# Side-chain substitutions in a minibinder against a Treponema Hpt domain-containing protein

The target was an Hpt domain-containing protein from Treponema sp.

Target sequence: MTISDAIQKLMPKPEETLERFSGNQEFLEMFVRKFPEDETIPAVREACQGDDWQKILAAVHTLKGTSGNFGFEALFNACSTVVTAIRAQDYDGARANIPNVLSELDTVCNILAQVE

Starting binder sequence: SNEEKEKEVVQKVIKLFEEYRNGEISAEELMRELRELKEENKDNEEVSDYLSFLFRMIMAYLRDEEDDDDDDD

Structure prediction before any mutation:
């Protein structure tokens, strides 16, 4: 699929995302292609296998910010749910929602892997 | 405003990256300028966070170019 097709699948509000890149479509496209290689991704996967809630919070919070910058709303919302639960000390709720973070992360990475 | 500051910073990052891609500056000069920009904005959390995001994306781009030279696994 084209990068334009992937953006339409991943970004419900692509005009808002483009504004964060100063209206530069080329830079948006180049940088979103690099999302699957972001060091945040292995950090989230590793942290989420353990029980260190501060480590999980730090990793998922960074992924939340990155998802927001690209406009990946489903991944952003999944990350936000886990961050909110950890901050409320609802660790059972956080653990229950981590699979959704990992599933949405995989969805984004798999779509971007099909580009070109 | 913070919104205007973010736009200024993003435009500067884009310009530096274009200069690198056009061969006007080296990867080392690009990284030096980006680190300087991050230091200048370290007290603005929103701008600093966005710069860290752009920094990671640019680092990923640069790493791919170096991996063609068998530099790192």
């Amino acid at each position: 699929m084209t990068i334009s097709d992937a953006i339409q699948k991943l970004m419900p509000k692509p005009e808002e995302t483009l504004e964060r890149f100063s209206g530069n479509q080329e830079f948006l496209e180049m940088f979103v292609r690099k999302f699957p290689e972001d060091e945040t991704i292995p950090a989230v996967r590793e942290a989420c296998q353990g029980d260190d809630w501060q480590k999980i919070l730090a990793a998922v919070h960074t992924l939340k910010g990155t998802s927001g910058n690209f406009g990946f709303e489903a991944l952003f919302n999944a990350c936000s749910t886990v961050v909110t639960a950890i901050r409320a000390q609802d660790y059972d709720g956080a653990r229950a929602n981590i699979p959704n973070v990992l599933s949405e992360l995989d969805t984004v990475c798999n779509i971007l892997a099909q580009v070109e | 405003s913070n919104e205007e500051k973010e736009k200024e910073v993003v435009q500067k990052v884009i310009k530096l990256f274009e200069e690198y891609r056009n061969g006007e500056i080296s990867a080392e000069e690009l990284m030096r300028e980006l680190r300087e920009l991050k230091e200048e904005n370290k007290d603005n959390e929103e701008v600093s966070d966005y710069l860290s995001f752009l920094f990671r994306m640019i680092m990923a781009y640069l790493r791919d170019e170096e991996d063609d030279d068998d530099d790192d696994d």

All structures and binding effects described here were predicted by computation, and none was measured.

## The polar edge and the target's Phe27 face

The first round introduced R56H into the binder's third helix and gave a poorer predicted binder. Arg56 had formed a salt bridge with the target's Asp38 and a hydrogen bond with its Thr66. The shorter, largely neutral histidine kept only a hydrogen bond to Asp38, suggesting that charge and reach mattered here. The starting design remained the incumbent.

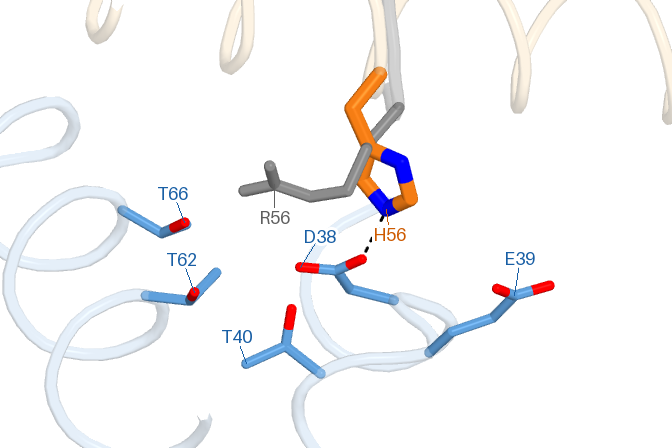
R56H is shown near target Asp38 and Thr66, with the old side chain gray, the new one orange and the target's residues blue. Here and below, any dashes link polar atoms that lie close in one sampled model; the text counts only contacts that most of the models share.

F17Y and D64G, made together, ranked lower. In the first helix, Phe17 had lain against the target's Phe27, Met30 and Phe31, whereas tyrosine lost Phe31. In the third, glycine gave up the salt bridge from Asp64 to target Lys34. Either a hydroxyl on a nonpolar surface or the missing charge pair could have been responsible.

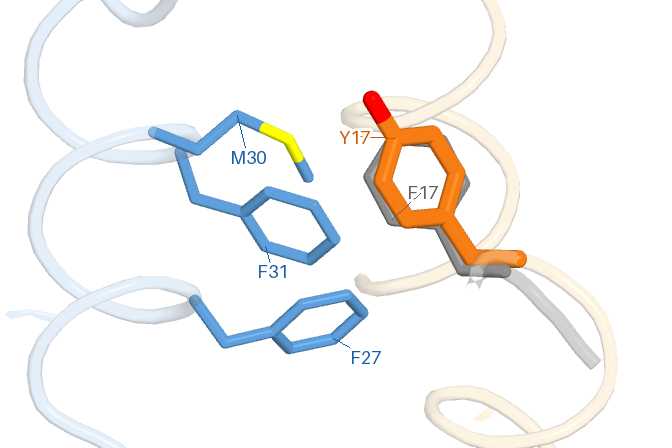
F17Y is shown with target Phe27, Met30 and Phe31.

With R21E, the design was expected to be a weaker binder. Arg21, in the first helix, had paired with the target's Glu26 and rested on its Met30. Glutamate made no lasting contact, probably because it offered a negative charge to an acidic partner.

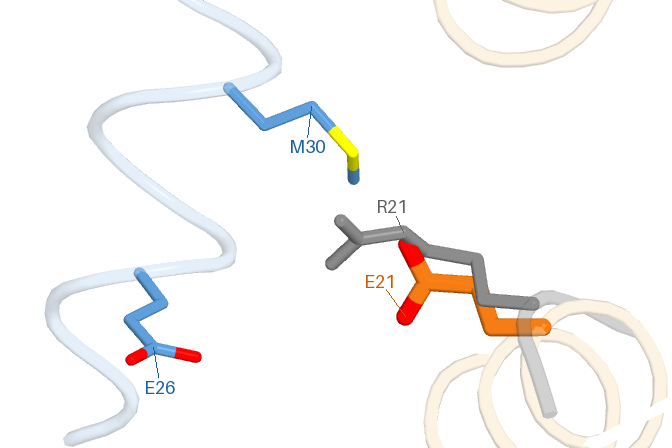
R21E is shown with target Glu26 and Met30.

## The aromatic centre

M57P left the ranking essentially unchanged, and the starting design was kept. Met57, in the third helix, had touched the target's Phe31, Lys34, Asp38 and Phe70, of which proline retained Phe31 and Lys34. The contacts did not explain why this loss, together with a residue that usually disrupts helices, was tolerated.

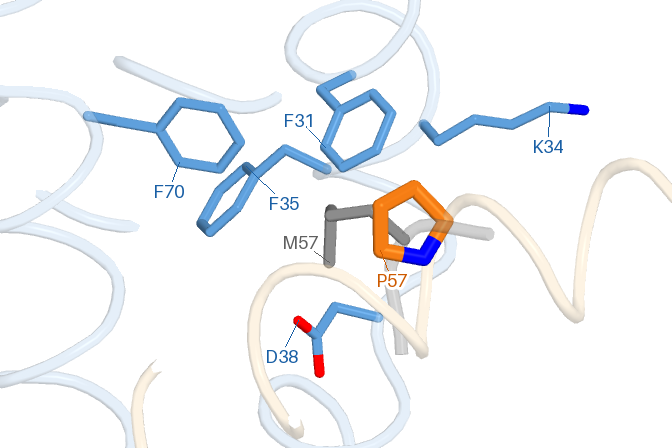
M57P is shown with target Phe31, Lys34, Asp38 and Phe70.

The next round, I14F, produced a better predicted binder. Ile14, in the first helix, had met the target's Asn24 and Phe27. Phenylalanine kept these contacts and extended to Phe21 and Phe31, although the binder's Val10 lost touch with Phe21. The larger ring probably filled the space among the target's aromatic side chains more completely. This design became the incumbent.

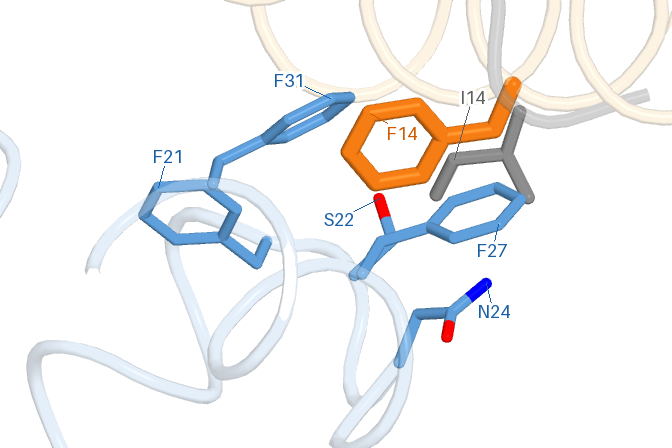
I14F is shown with target Phe21, Asn24, Phe27 and Phe31.

Combining K7R with F17H gave a design that ranked far lower. Arginine preserved the salt bridge from Lys7, in the first helix, to target Glu19. Histidine, however, only grazed the target's Phe27 and Met30 and lost Phe31. A polar ring on this hydrophobic patch was the likelier cause, though it was not tested alone.

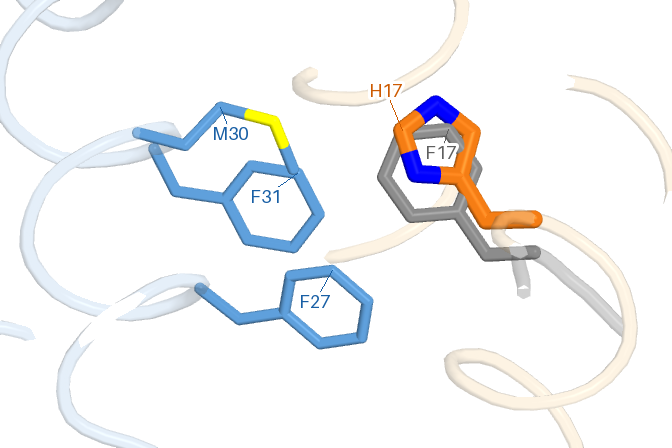
F17H is shown with target Phe27, Met30 and Phe31.

E18S paired with R56H yielded a poorer predicted binder. Glu18, in the first helix, had leaned on the target's Phe27, which the short serine scarcely reached. His56 again lacked the salt bridge to target Asp38 and the hydrogen bond to Thr66. Because R56H had already been unfavorable by itself, the effect of serine remained uncertain.

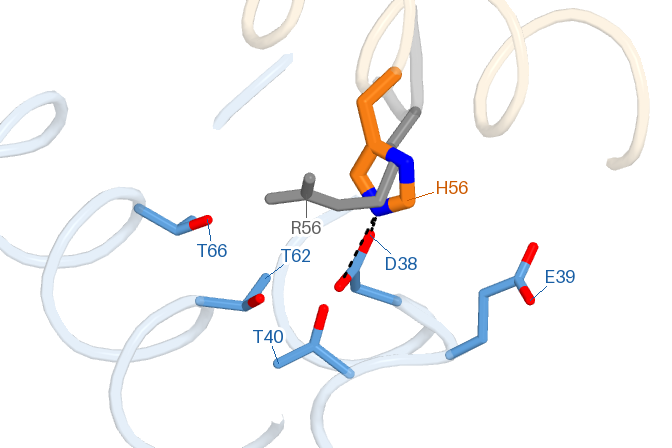
R56H is shown with target Asp38, Thr40 and Thr66.

## The binder's third helix and its neighbors

A design carrying Y50R and M57Y ranked higher. In the incumbent, Met57 had touched the target's Phe31, Asp38 and Phe70. Tyrosine added Lys34, Phe35 and Thr66 and hydrogen-bonded to Asp38, a plausible fit for a site that is both aromatic and polar. Arg50 exchanged the hydrogen bond from Tyr50 to the backbone of target Arg20 for one to Asn69, and lay against Arg20 despite their like charges. The binder's Arg56 also gained a hydrogen bond to target Thr40. Neither substitution could be credited separately, and both passed into the new incumbent.

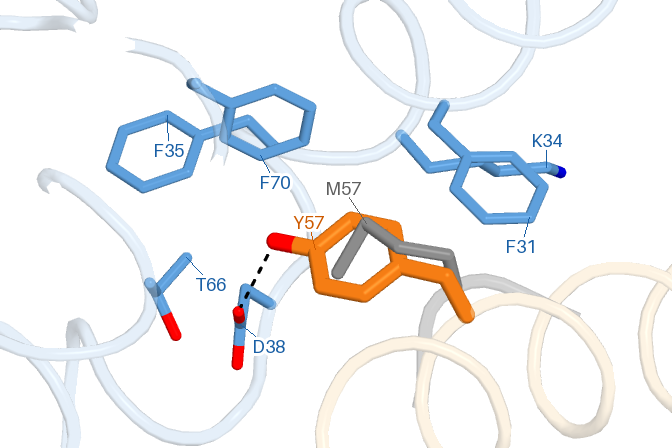
M57Y is shown with target Phe31, Lys34, Phe35, Asp38, Thr66 and Phe70.

F53G was expected to make a weaker binder. From the third helix, Phe53 had spanned the target's Phe21, Phe31, Thr66, Asn69 and Phe70. Glycine held none of these contacts, presumably leaving a gap in the hydrophobic centre, and it may also have loosened the helix.

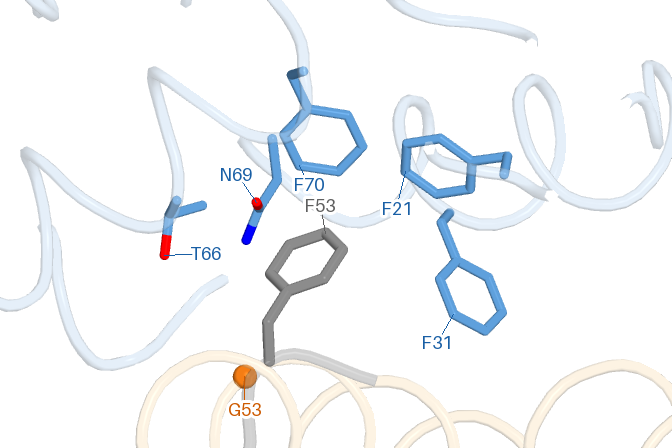
F53G is shown with target Phe21, Phe31, Thr66, Asn69 and Phe70.

The round combining F17L and I58M also gave a poorer predicted binder. Leucine kept the contact of Phe17 with target Phe27 but lost Met30, while methionine in the third helix touched target Phe31 as Ile58 had. This hinted that position 17 needed the breadth of a ring as well as hydrophobicity, although Met58 may have contributed.

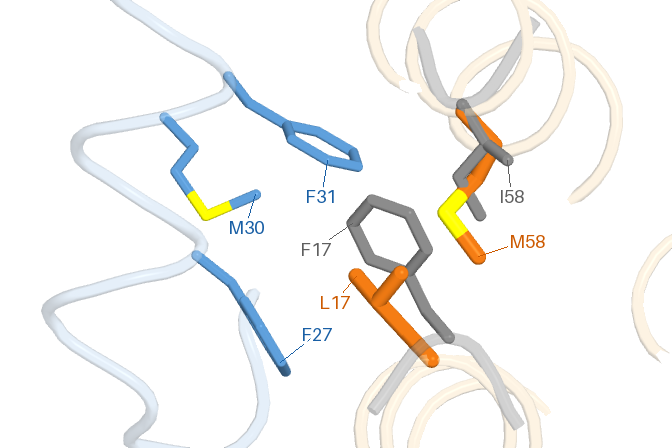
F17L and I58M are shown with target Phe27, Met30 and Phe31.

## The periphery and the flanks of the aromatic patch

E3R together with E33L ranked about level with the incumbent and was not adopted. Neither original glutamate had maintained contact with the target. Arg3, near the start of the first helix, gained a salt bridge to target Glu19, while Leu33 in the second helix stayed out of the interface. An exposed charge pair may have added little because water competes for both partners.

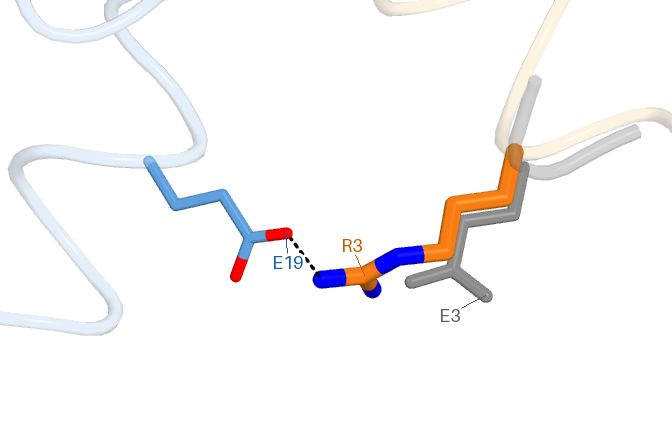
E3R is shown with target Glu19.

E18K and I58E produced a far poorer predicted binder. Lys18 only brushed the target's Phe27, and Glu58 largely lost the packing of Ile58 against target Phe31. The binder's Phe14 also lost Phe31, and its Phe17 lost target Met30. A carboxylate beside the aromatic cluster plausibly disturbed the surrounding packing, but the charge reversal at position 18 could have shared the responsibility.

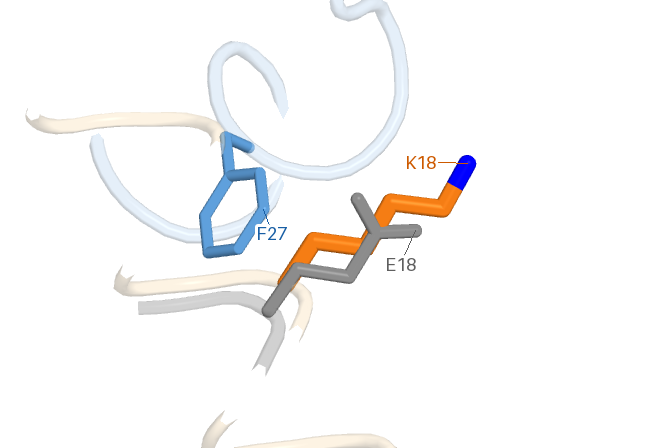
E18K is shown with target Phe27.

The pair F53A and D64V likewise ranked far lower. Alanine touched only the target's Gly65 and Thr66, abandoning the phenylalanines that Phe53 had contacted, and valine lost the salt bridge from Asp64 to target Lys34. The binder's Arg50 came away from target Arg20 and Asn69, while the first helix picked up contacts with Glu19 and Arg20. The binder appeared to have shifted without making up for either loss.

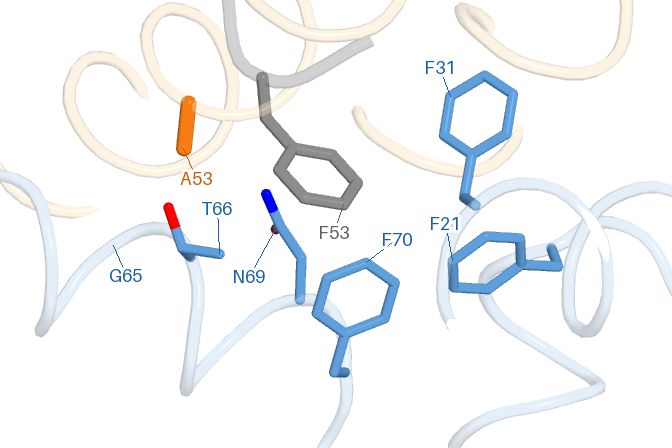
F53A is shown with target Phe21, Phe31, Gly65, Thr66 and Phe70.

After R21W, the design was expected to be a weaker binder. Tryptophan retained the contact with target Met30 and added Phe27, but could not form the salt bridge to Glu26. Since glutamate had also ranked lower here, the positive charge seemed more valuable than additional nonpolar surface.

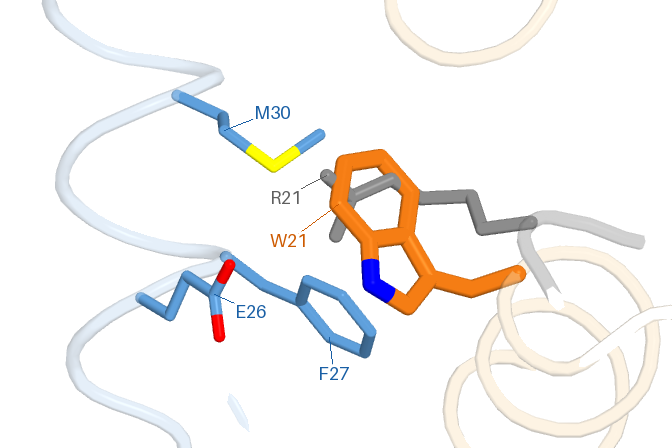
R21W is shown with target Glu26, Phe27 and Met30.

## Around the target's Glu19 and Phe21

F14L with F53S gave a poorer predicted binder. Leu14 kept the target's Phe21 and Phe31 but lost Asn24 and Phe27. Ser53 hydrogen-bonded to target Thr66 yet reached none of the aromatic residues, and the surrounding contacts shifted much as they had with Ala53. The new hydrogen bond was apparently no substitute for the lost rings.

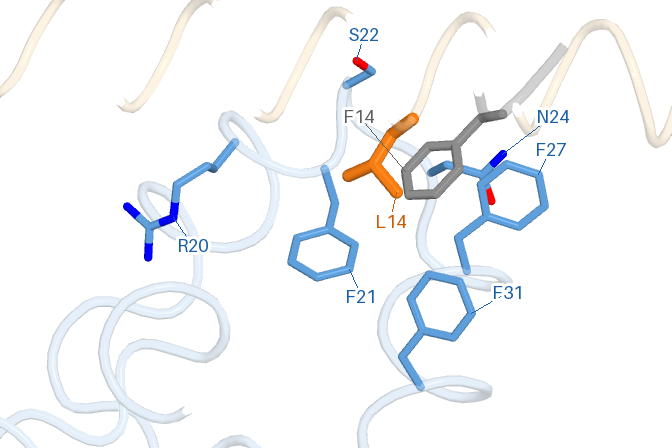
F14L is shown with target Phe21, Asn24, Phe27 and Phe31.

K7R on its own made no appreciable difference to the ranking, and the incumbent stood. The salt bridge from Lys7 to target Glu19 gave way to glancing contacts with Glu19 and Ser22, suggesting that it had contributed little. This also pointed to F17H as the cause of the earlier large decline, although the incumbent had since changed.

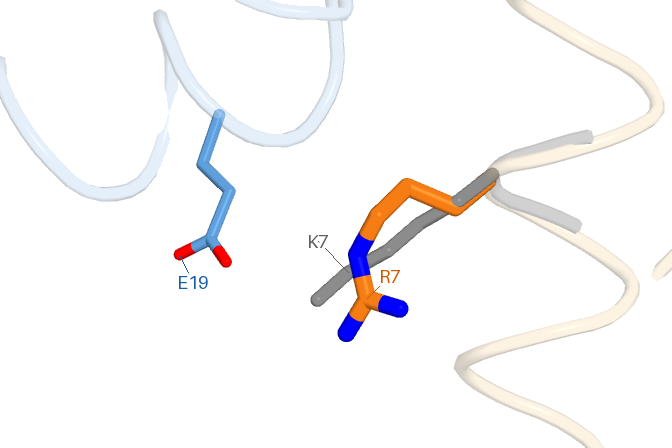
K7R is shown with target Glu19.

## The resulting interface

The best design carried I14F, Y50R and M57Y. It ranked far higher than the starting design, and its interface was predicted with confidence.

Final binder sequence: SNEEKEKEVVQKVFKLFEEYRNGEISAEELMRELRELKEENKDNEEVSDRLSFLFRYIMAYLRDEEDDDDDDD

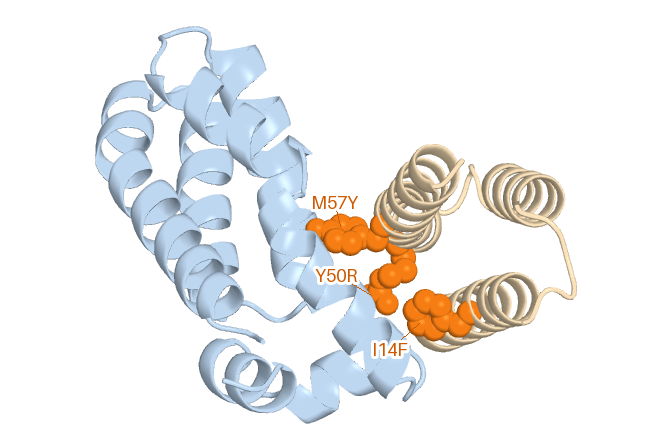
The final complex is shown with the target pale blue, the binder pale orange and the side chains that differ from the start as orange spheres.

The predictions favored large aromatic side chains against the target's Phe21, Phe27, Phe31 and Phe70. Single substitutions supported phenylalanine at binder positions 14 and 53, while paired substitutions pointed to Phe17 and a nonpolar residue such as Ile58. Tyr57 and Arg50 were favored as a pair, with the tyrosine combining aromatic packing and a hydrogen bond to target Asp38.

Around this centre, the predictions favored long, positive side chains facing the target's acids, with Arg21 against Glu26 and Arg56 against Asp38. The evidence for keeping the binder's Glu18 and Asp64 was weaker, as neither was changed alone, and the salt bridges to target Glu19 appeared to matter little. The changes to avoid were shrinking the central rings, placing polar or charged groups at positions 17 and 58, and removing the positive charge at position 21 or 56.